# Redesigning a minibinder against a DUF4189 domain-containing protein

Target sequence: MKCPIVTHDIKLNLKNRDWAFKNVGYGPANPEVEDTEFWNKRAEEWATSVDNAKTMRCGNCSAFIQTPEMMDCIVSGIQGEESNDETYANEVVDSAELGYCELFEFKCAADRTCSAWLVGGPITKPLTTAQKQMLIMAKFENGNKESEDYEED

Starting binder: NNKGFEELLKSVDKLGLTFKEFRSIVKKIFIDPKKSKKWLEAKTELTKTRNWAIFASKIKKLQ

Structure prediction before any mutation:
Amino acid sequence: MKCPIVTHDIKLNLKNRDWAFKNVGYGPANPEVEDTEFWNKRAEEWATSVDNAKTMRCGNCSAFIQTPEMMDCIVSGIQGEESNDETYANEVVDSAELGYCELFEFKCAADRTCSAWLVGGPITKPLTTAQKQMLIMAKFENGNKESEDYEED
Amino acid sequence: NNKGFEELLKSVDKLGLTFKEFRSIVKKIFIDPKKSKKWLEAKTELTKTRNWAIFASKIKKLQ
Repeated sequence: MKCPIVTHDIKLNLKNRDWAFKNVGYGPANPEVEDTEFWNKRAEEWATSVDNAKTMRCGNCSAFIQTPEMMDCIVSGIQGEESNDETYANEVVDSAELGYCELFEFKCAADRTCSAWLVGGPITKPLTTAQKQMLIMAKFENGNKESEDYEED
Repeated sequence: NNKGFEELLKSVDKLGLTFKEFRSIVKKIFIDPKKSKKWLEAKTELTKTRNWAIFASKIKKLQ
């Protein structure tokens, strides 16, 4: 299966994640700890209560992918880093409940959220070939290095 | 099921966009405070009504 380049390029993943922190308020930093200021801002932005805003997380966003193939991509990418093995990769994935954010193209923690959250997720059932093609999940298939998907702005 | 994702894909297609182009537009919306406010209003309405066609129409106006 073809993987998004981000799952195998730690620098690109961190670049995209930093953009999301800055520009769409990806967070909170530790979802297990109360962050009143973060959730007040989310609730205000979404014109809803804090309790309701807290139900809107990457783990149920319509752009959040945790299909079996995507999880294999994420685990494989972590294994490909120096000195990592499958046990370590699975521990990282499980501790953060990682998935792939298709809007901002980085590995997201399921209990975080962002301003751009969209109802109706997550994506857990295998994607059809047509759906994969529509996503252009890795322009890598026949090489278009000038793609803006993975980089700037 | 993947129902929300399927509606998102339909919405992008109805805008006449590839999903790659849609990602670029979303990023540009969120660096512009006036456009990001309108996105948040459209997204809040989408969350309440589940009307993806209205959502797509509003996002098209932000291009």

All structures and outcomes here come from computational prediction, and none has been tested experimentally.

## Candidate 1: K43P

K43P is predicted to bind far more weakly than the starting design. Binder K43, in helix 3, lies against target W46 and W117, and with proline the binder can no longer be placed reliably. Proline removes the long side chain and cannot donate a backbone hydrogen bond, so it probably both strips the contact and distorts the helix.

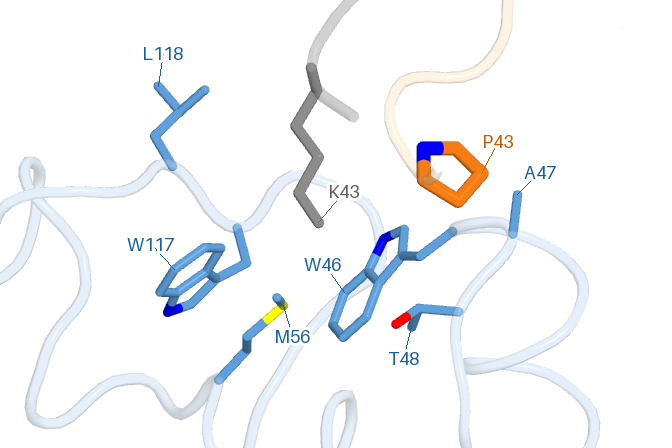
K43P laid onto the earlier pose near target W46 and W117, with the old side chain gray, the new one orange and target residues blue. Only one of the repeated predictions is pictured each time, with dashes for its possible hydrogen bonds; some don't hold up in repeat predictions, and the text doesn't count them.

## Candidate 2: N1E

Putting glutamate at the binder's N-terminus is predicted to be neutral. N1 only grazes target P122 and K125, and E1 does much the same while also brushing T124. A negative charge near K125 might look useful, but a loose chain end is probably too mobile to exploit it.

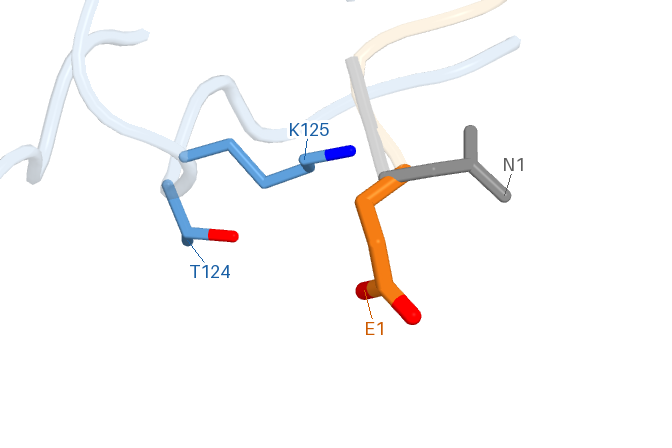
N1E beside target T124 and K125.

## Candidate 3: N2L

N2L scores about level with the starting design. From the binder's opening loop, N2 touches target I123 and K125 and hydrogen-bonds to the backbone of T124 and K125, whereas leucine finds no stable partner. Binder G4 and T44 also lose hydrogen bonds, while binder K27 gains a salt bridge to target E105 and W52 meets target L118. These shifts may offset one another.

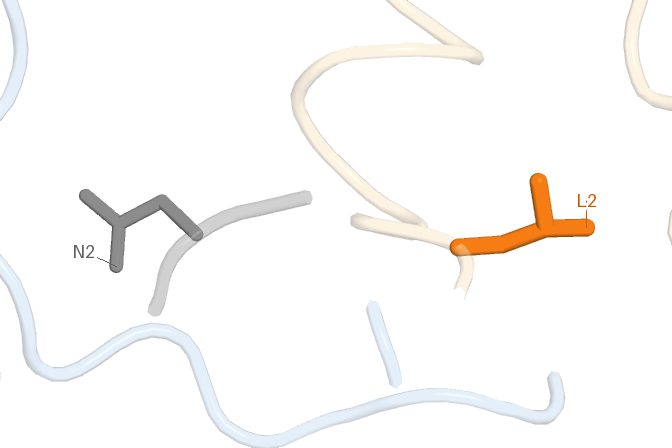
N2L with the old binder laid onto the new pose and no target residue close enough to draw.

## Candidate 4: K20L

K20L leaves predicted binding essentially unchanged. Binder K20, in helix 2, touches D149 in the target's acidic tail, and leucine gives that up. Despite the complementary charges, the contact seems to be worth little.

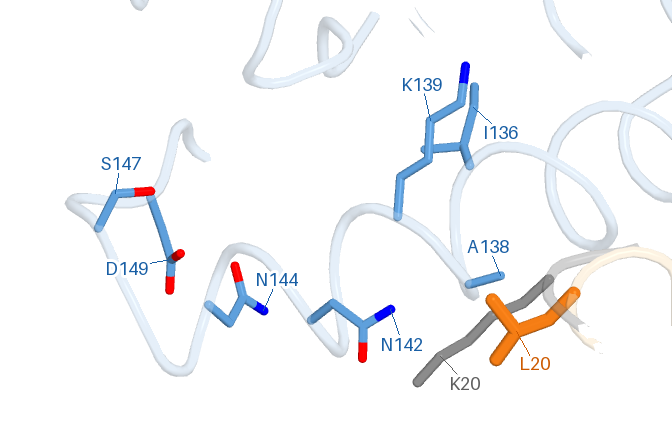
K20L near target K139, S147 and D149.

## Candidate 5: F55E

With F55E, the design is expected to be a much weaker binder. F55, in helix 4, rests on target L118, and the variant has no dependable docked structure. A carboxylate is a poor partner for leucine, and losing the ring may also loosen the binder's own core.

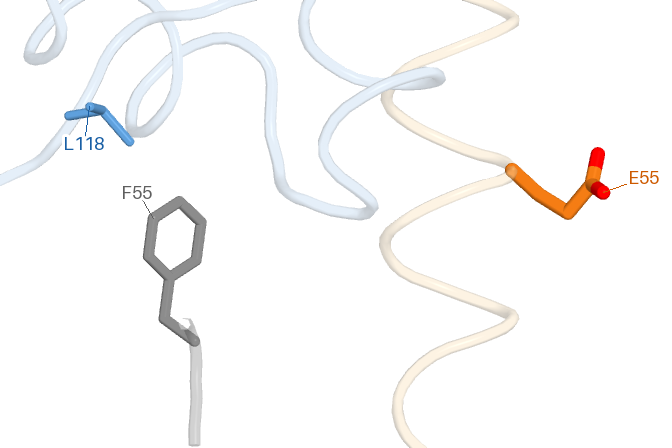
F55E laid onto the earlier pose beside target L118.

## Candidate 6: E6Y and R23Y

Together, E6Y and R23Y score far below the starting design, and the binding mode becomes uncertain. Binder E6, in helix 1, merely skims target Q131. R23, in helix 2, forms salt bridges with target E102 and E105, hydrogen-bonds to the E102 backbone and lies against L103. Tyrosine lacks the charge for those glutamates, making R23Y the likelier cause, though the pair cannot separate the effects.

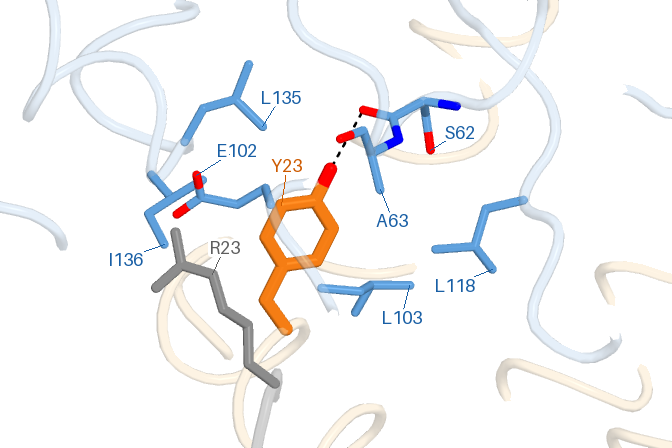
R23Y near target E102 and L103.

## Candidate 7: F5S and L40V

This pair is predicted to be strongly deleterious. Binder F5, in helix 1, nestles among target I123, L127 and L135, while L40, in helix 3, meets target E45 and S115. After the replacements, no convincing complex emerges. Serine would leave that hydrophobic patch unfilled, but the shorter, less helix-friendly valine could also contribute.

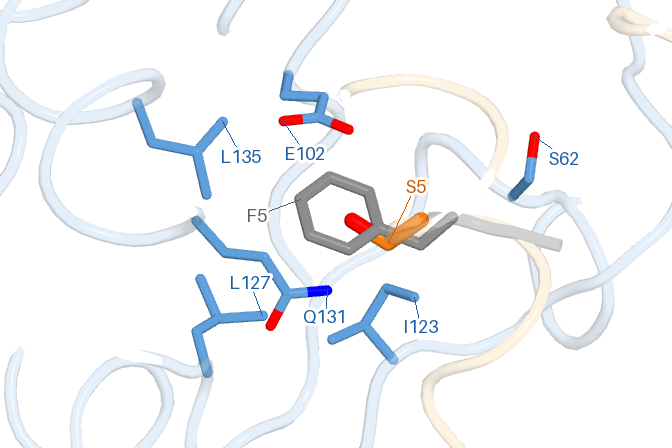
F5S among target I123, L127 and L135.

## Candidate 8: N2K

N2K is predicted to bind more tightly and becomes the best design so far. Lysine gives up the asparagine's hydrogen bonds and settles against target G121. Elsewhere, binder F5 reaches target S62, W52 reaches V119, and K27 forms a salt bridge with E105. That bridge also appears with the neutral N2L, so it is unlikely to be the whole explanation. A subtle reseating of the binder is plausible, but the contacts do not settle it.

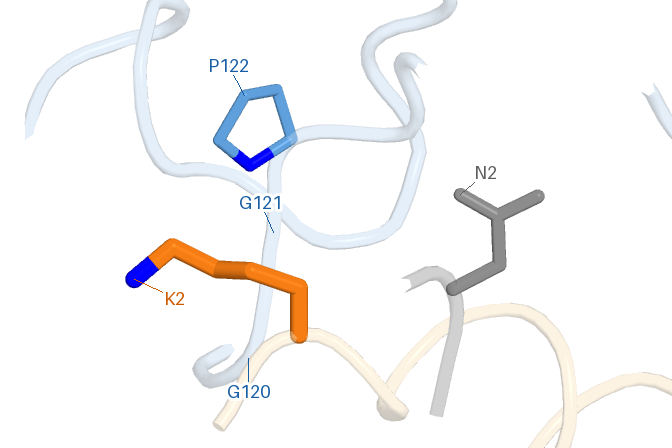
N2K near target G120, G121 and P122, with the old binder laid onto the new pose.

## Candidate 9: R50E

Added to the N2K design, R50E makes no appreciable difference to predicted binding. Binder R50, in the loop after helix 3, leans on target V119, and glutamate does not hold that contact. Binder G4 also loses its backbone hydrogen bond to target G120, F5 leaves L127, and K43 leaves W46. The interface apparently tolerates these losses, and R50 stays.

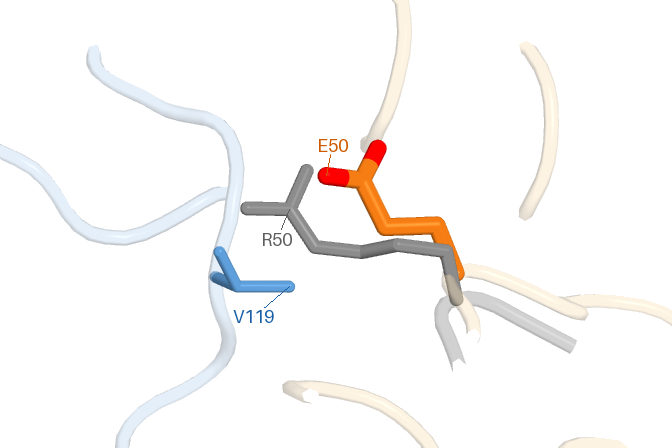
R50E beside target V119.

## Candidate 10: K2R and R23E

Combining K2R with R23E gives a far weaker predicted binder, with no trustworthy placement on the target. Position 2, which touched target G121, keeps its positive charge, whereas position 23 now offers a negative one where target E102 and E105 were its partners. Repulsion is the natural suspect, and the R23Y pair also points to a need for arginine, although neither candidate changes R23 alone.

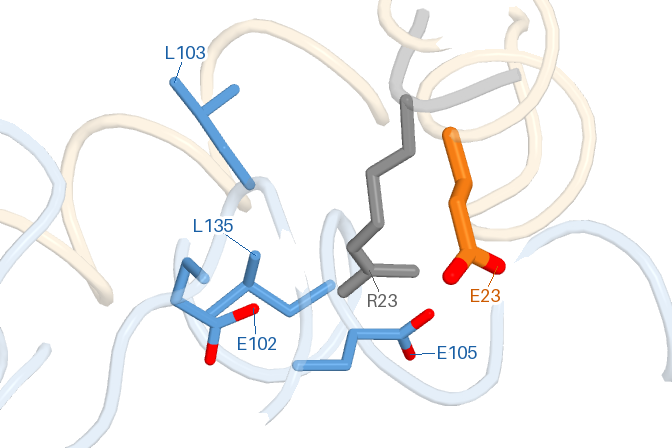
R23E laid onto the earlier pose near target E102, L103 and E105.

## Candidate 11: L9A and K27T

These replacements score far below the best design so far. Binder L9, in helix 1, spans target Q131, M134 and L135, but alanine reaches only M134. In helix 2, T27 keeps the lysine's contacts with target W19 and F104 but loses the E105 salt bridge. The binder shifts, and its F5 slips off target S62 and L127. Either shortened side chain could be responsible.

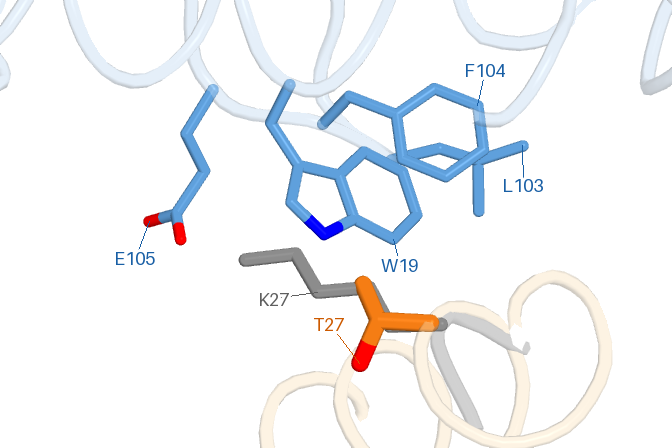
K27T near target W19, F104 and E105.

## Candidate 12: F19M

F19M is predicted to bind more weakly. Binder F19, in helix 2, sits against target E102 and L135, while methionine only brushes E102 and L103. Binder R23 also loses its hydrogen bond to the E102 backbone. Being hydrophobic seems insufficient here, perhaps because a flexible chain fills the space less well than a broad ring.

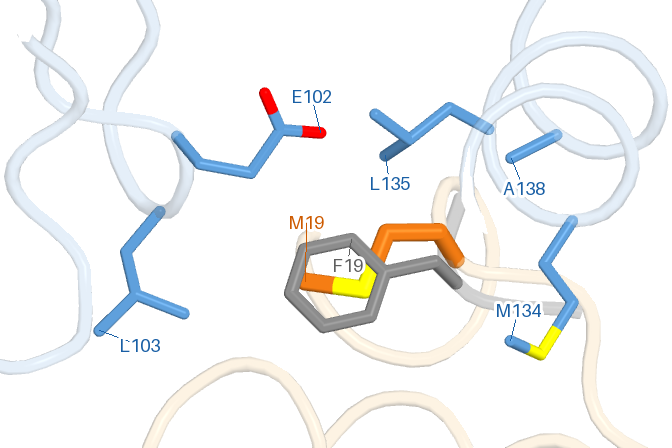
F19M near target E102, L103 and L135.

## Candidate 13: W39F and K43R

The helix 3 pair W39F and K43R is predicted to be beneficial, and it joins N2K in the best design so far. F39 keeps the tryptophan's contact with target A116 but releases L118. R43 stays against target W117, leaves W46 and adds hydrogen bonds to the backbone of S115 and W117, while binder L40 moves from target E45 to W46. Arginine's guanidinium suits backbone carbonyls and could explain the gain, but neither replacement is tried alone.

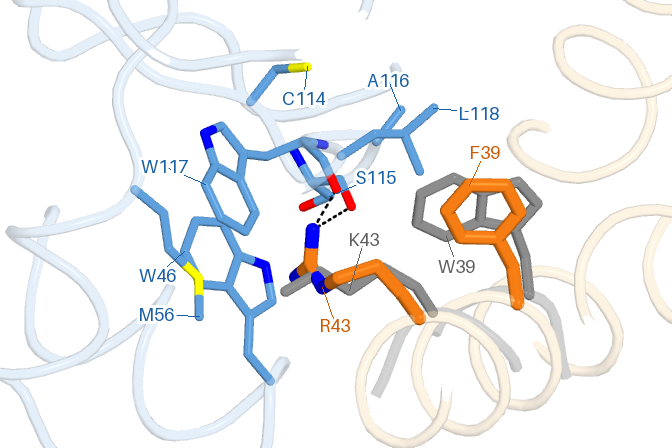
W39F and K43R beside target S115, A116, W117 and L118.

## Candidate 14: L9M

L9M scores about the same as the best design so far and is not carried forward. Methionine preserves the leucine's contacts with target Q131 and M134 and also touches L135. Either long, nonpolar side chain seems able to cover this stretch of target helix.

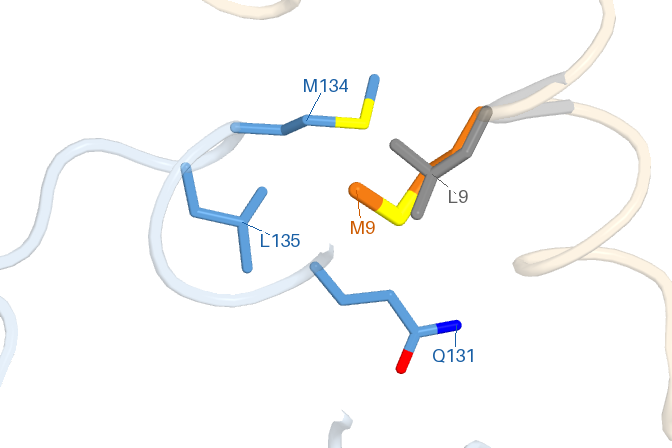
L9M against target Q131, M134 and L135.

## Candidate 15: L9V and F19V

With L9V and F19V, a weaker binder is expected. Binder V9 trades target Q131 and M134 for L135, and V19 loses the ring's hold on E102 and L135. Binder E6 and K10 pick up target Q131 and M134, but F5 leaves L127 and L135, and the K27 salt bridge disappears. Valine may be too short at either position or both.

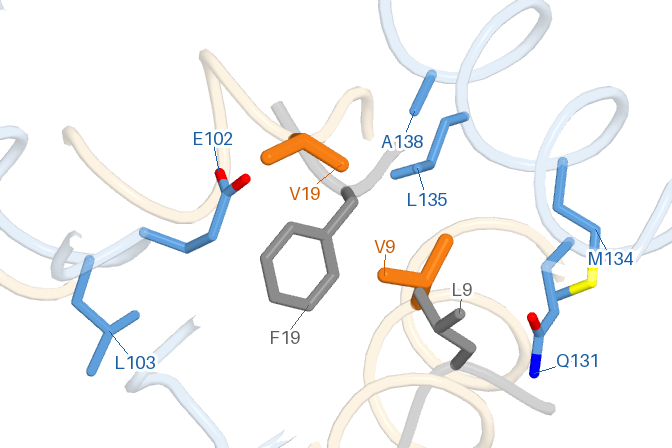
L9V and F19V near target E102, Q131, M134 and L135.

## Candidate 16: F19N

F19N is predicted to be deleterious. Asparagine makes only glancing contact with target E102 and L135, where phenylalanine sat firmly. Binder F5 also loses target L127, and L40 loses S115. Together with the methionine and valine candidates, this suggests that the site favors the ring's size and shape.

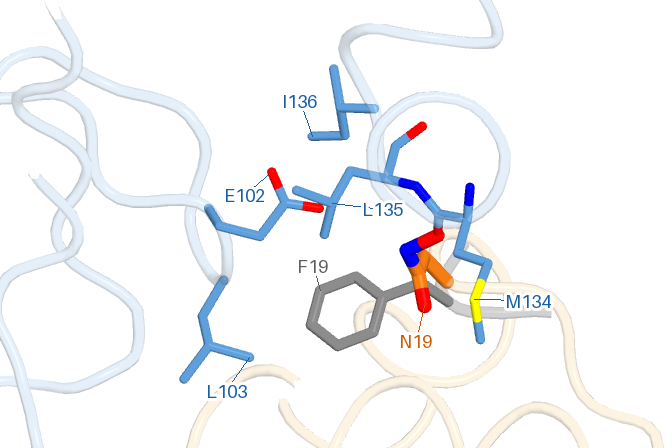
F19N near target E102, L103 and L135.

## Candidate 17: V26A

Predicted binding is about unchanged by V26A, so valine is retained. Binder V26, in helix 2, touches target F104, while alanine touches L103 instead. Binder E6 gains target Q131 and W52 gains S62, as L40 loses S115. The extra bulk of valine appears dispensable.

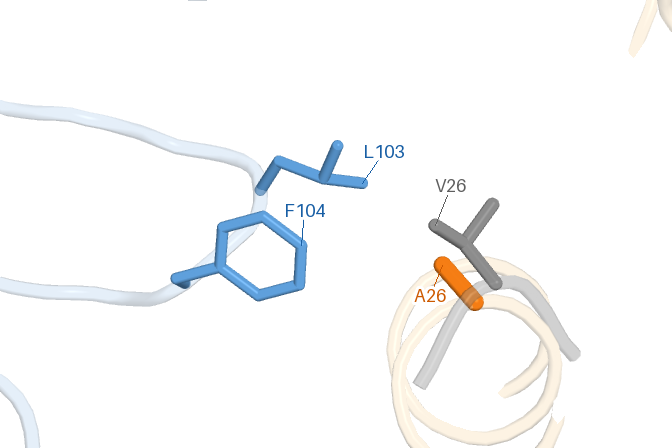
V26A beside target L103 and F104.

## The final design

The best design overall is candidate 13, carrying N2K, W39F and K43R. It is predicted to bind far more tightly than the starting design, and its interface is modelled with confidence.

Final sequence: NKKGFEELLKSVDKLGLTFKEFRSIVKKIFIDPKKSKKFLEARTELTKTRNWAIFASKIKKLQ

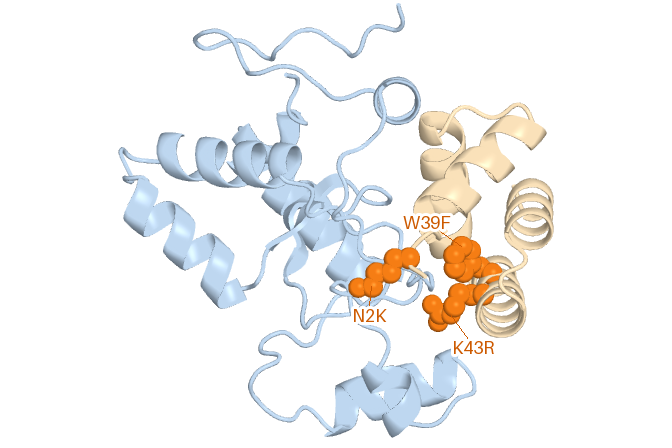
The final complex, with the target pale blue, the binder pale orange and the side chains that differ from the start as orange spheres.

## What this target wants from a binder

The predictions favor substantial hydrophobic side chains against the target surface formed by I123, L127, M134 and L135: binder F5, leucine or methionine at position 9, and phenylalanine at 19. They also favor keeping binder R23 opposite target E102 and E105, with K27 bridging to E105 and lying against W19 and F104. The evidence for F19 is direct, while that for F5, R23, K27 and the need for length at position 9 comes from paired replacements.

Along target S115 to V119, the favored arrangement is binder R43 hydrogen-bonding to the backbone, F39 against A116, and F55 against L118. Lysine is preferred at binder position 2, for reasons that remain unclear, while positions 1, 20, 26 and 50 tolerate the replacements tried.

The predictions argue against proline at binder position 43, glutamate at 55, and smaller or more flexible substitutes for F19. More tentatively, they disfavor removing the positive charge at 23 or markedly shortening the side chains at 5, 9 and 27.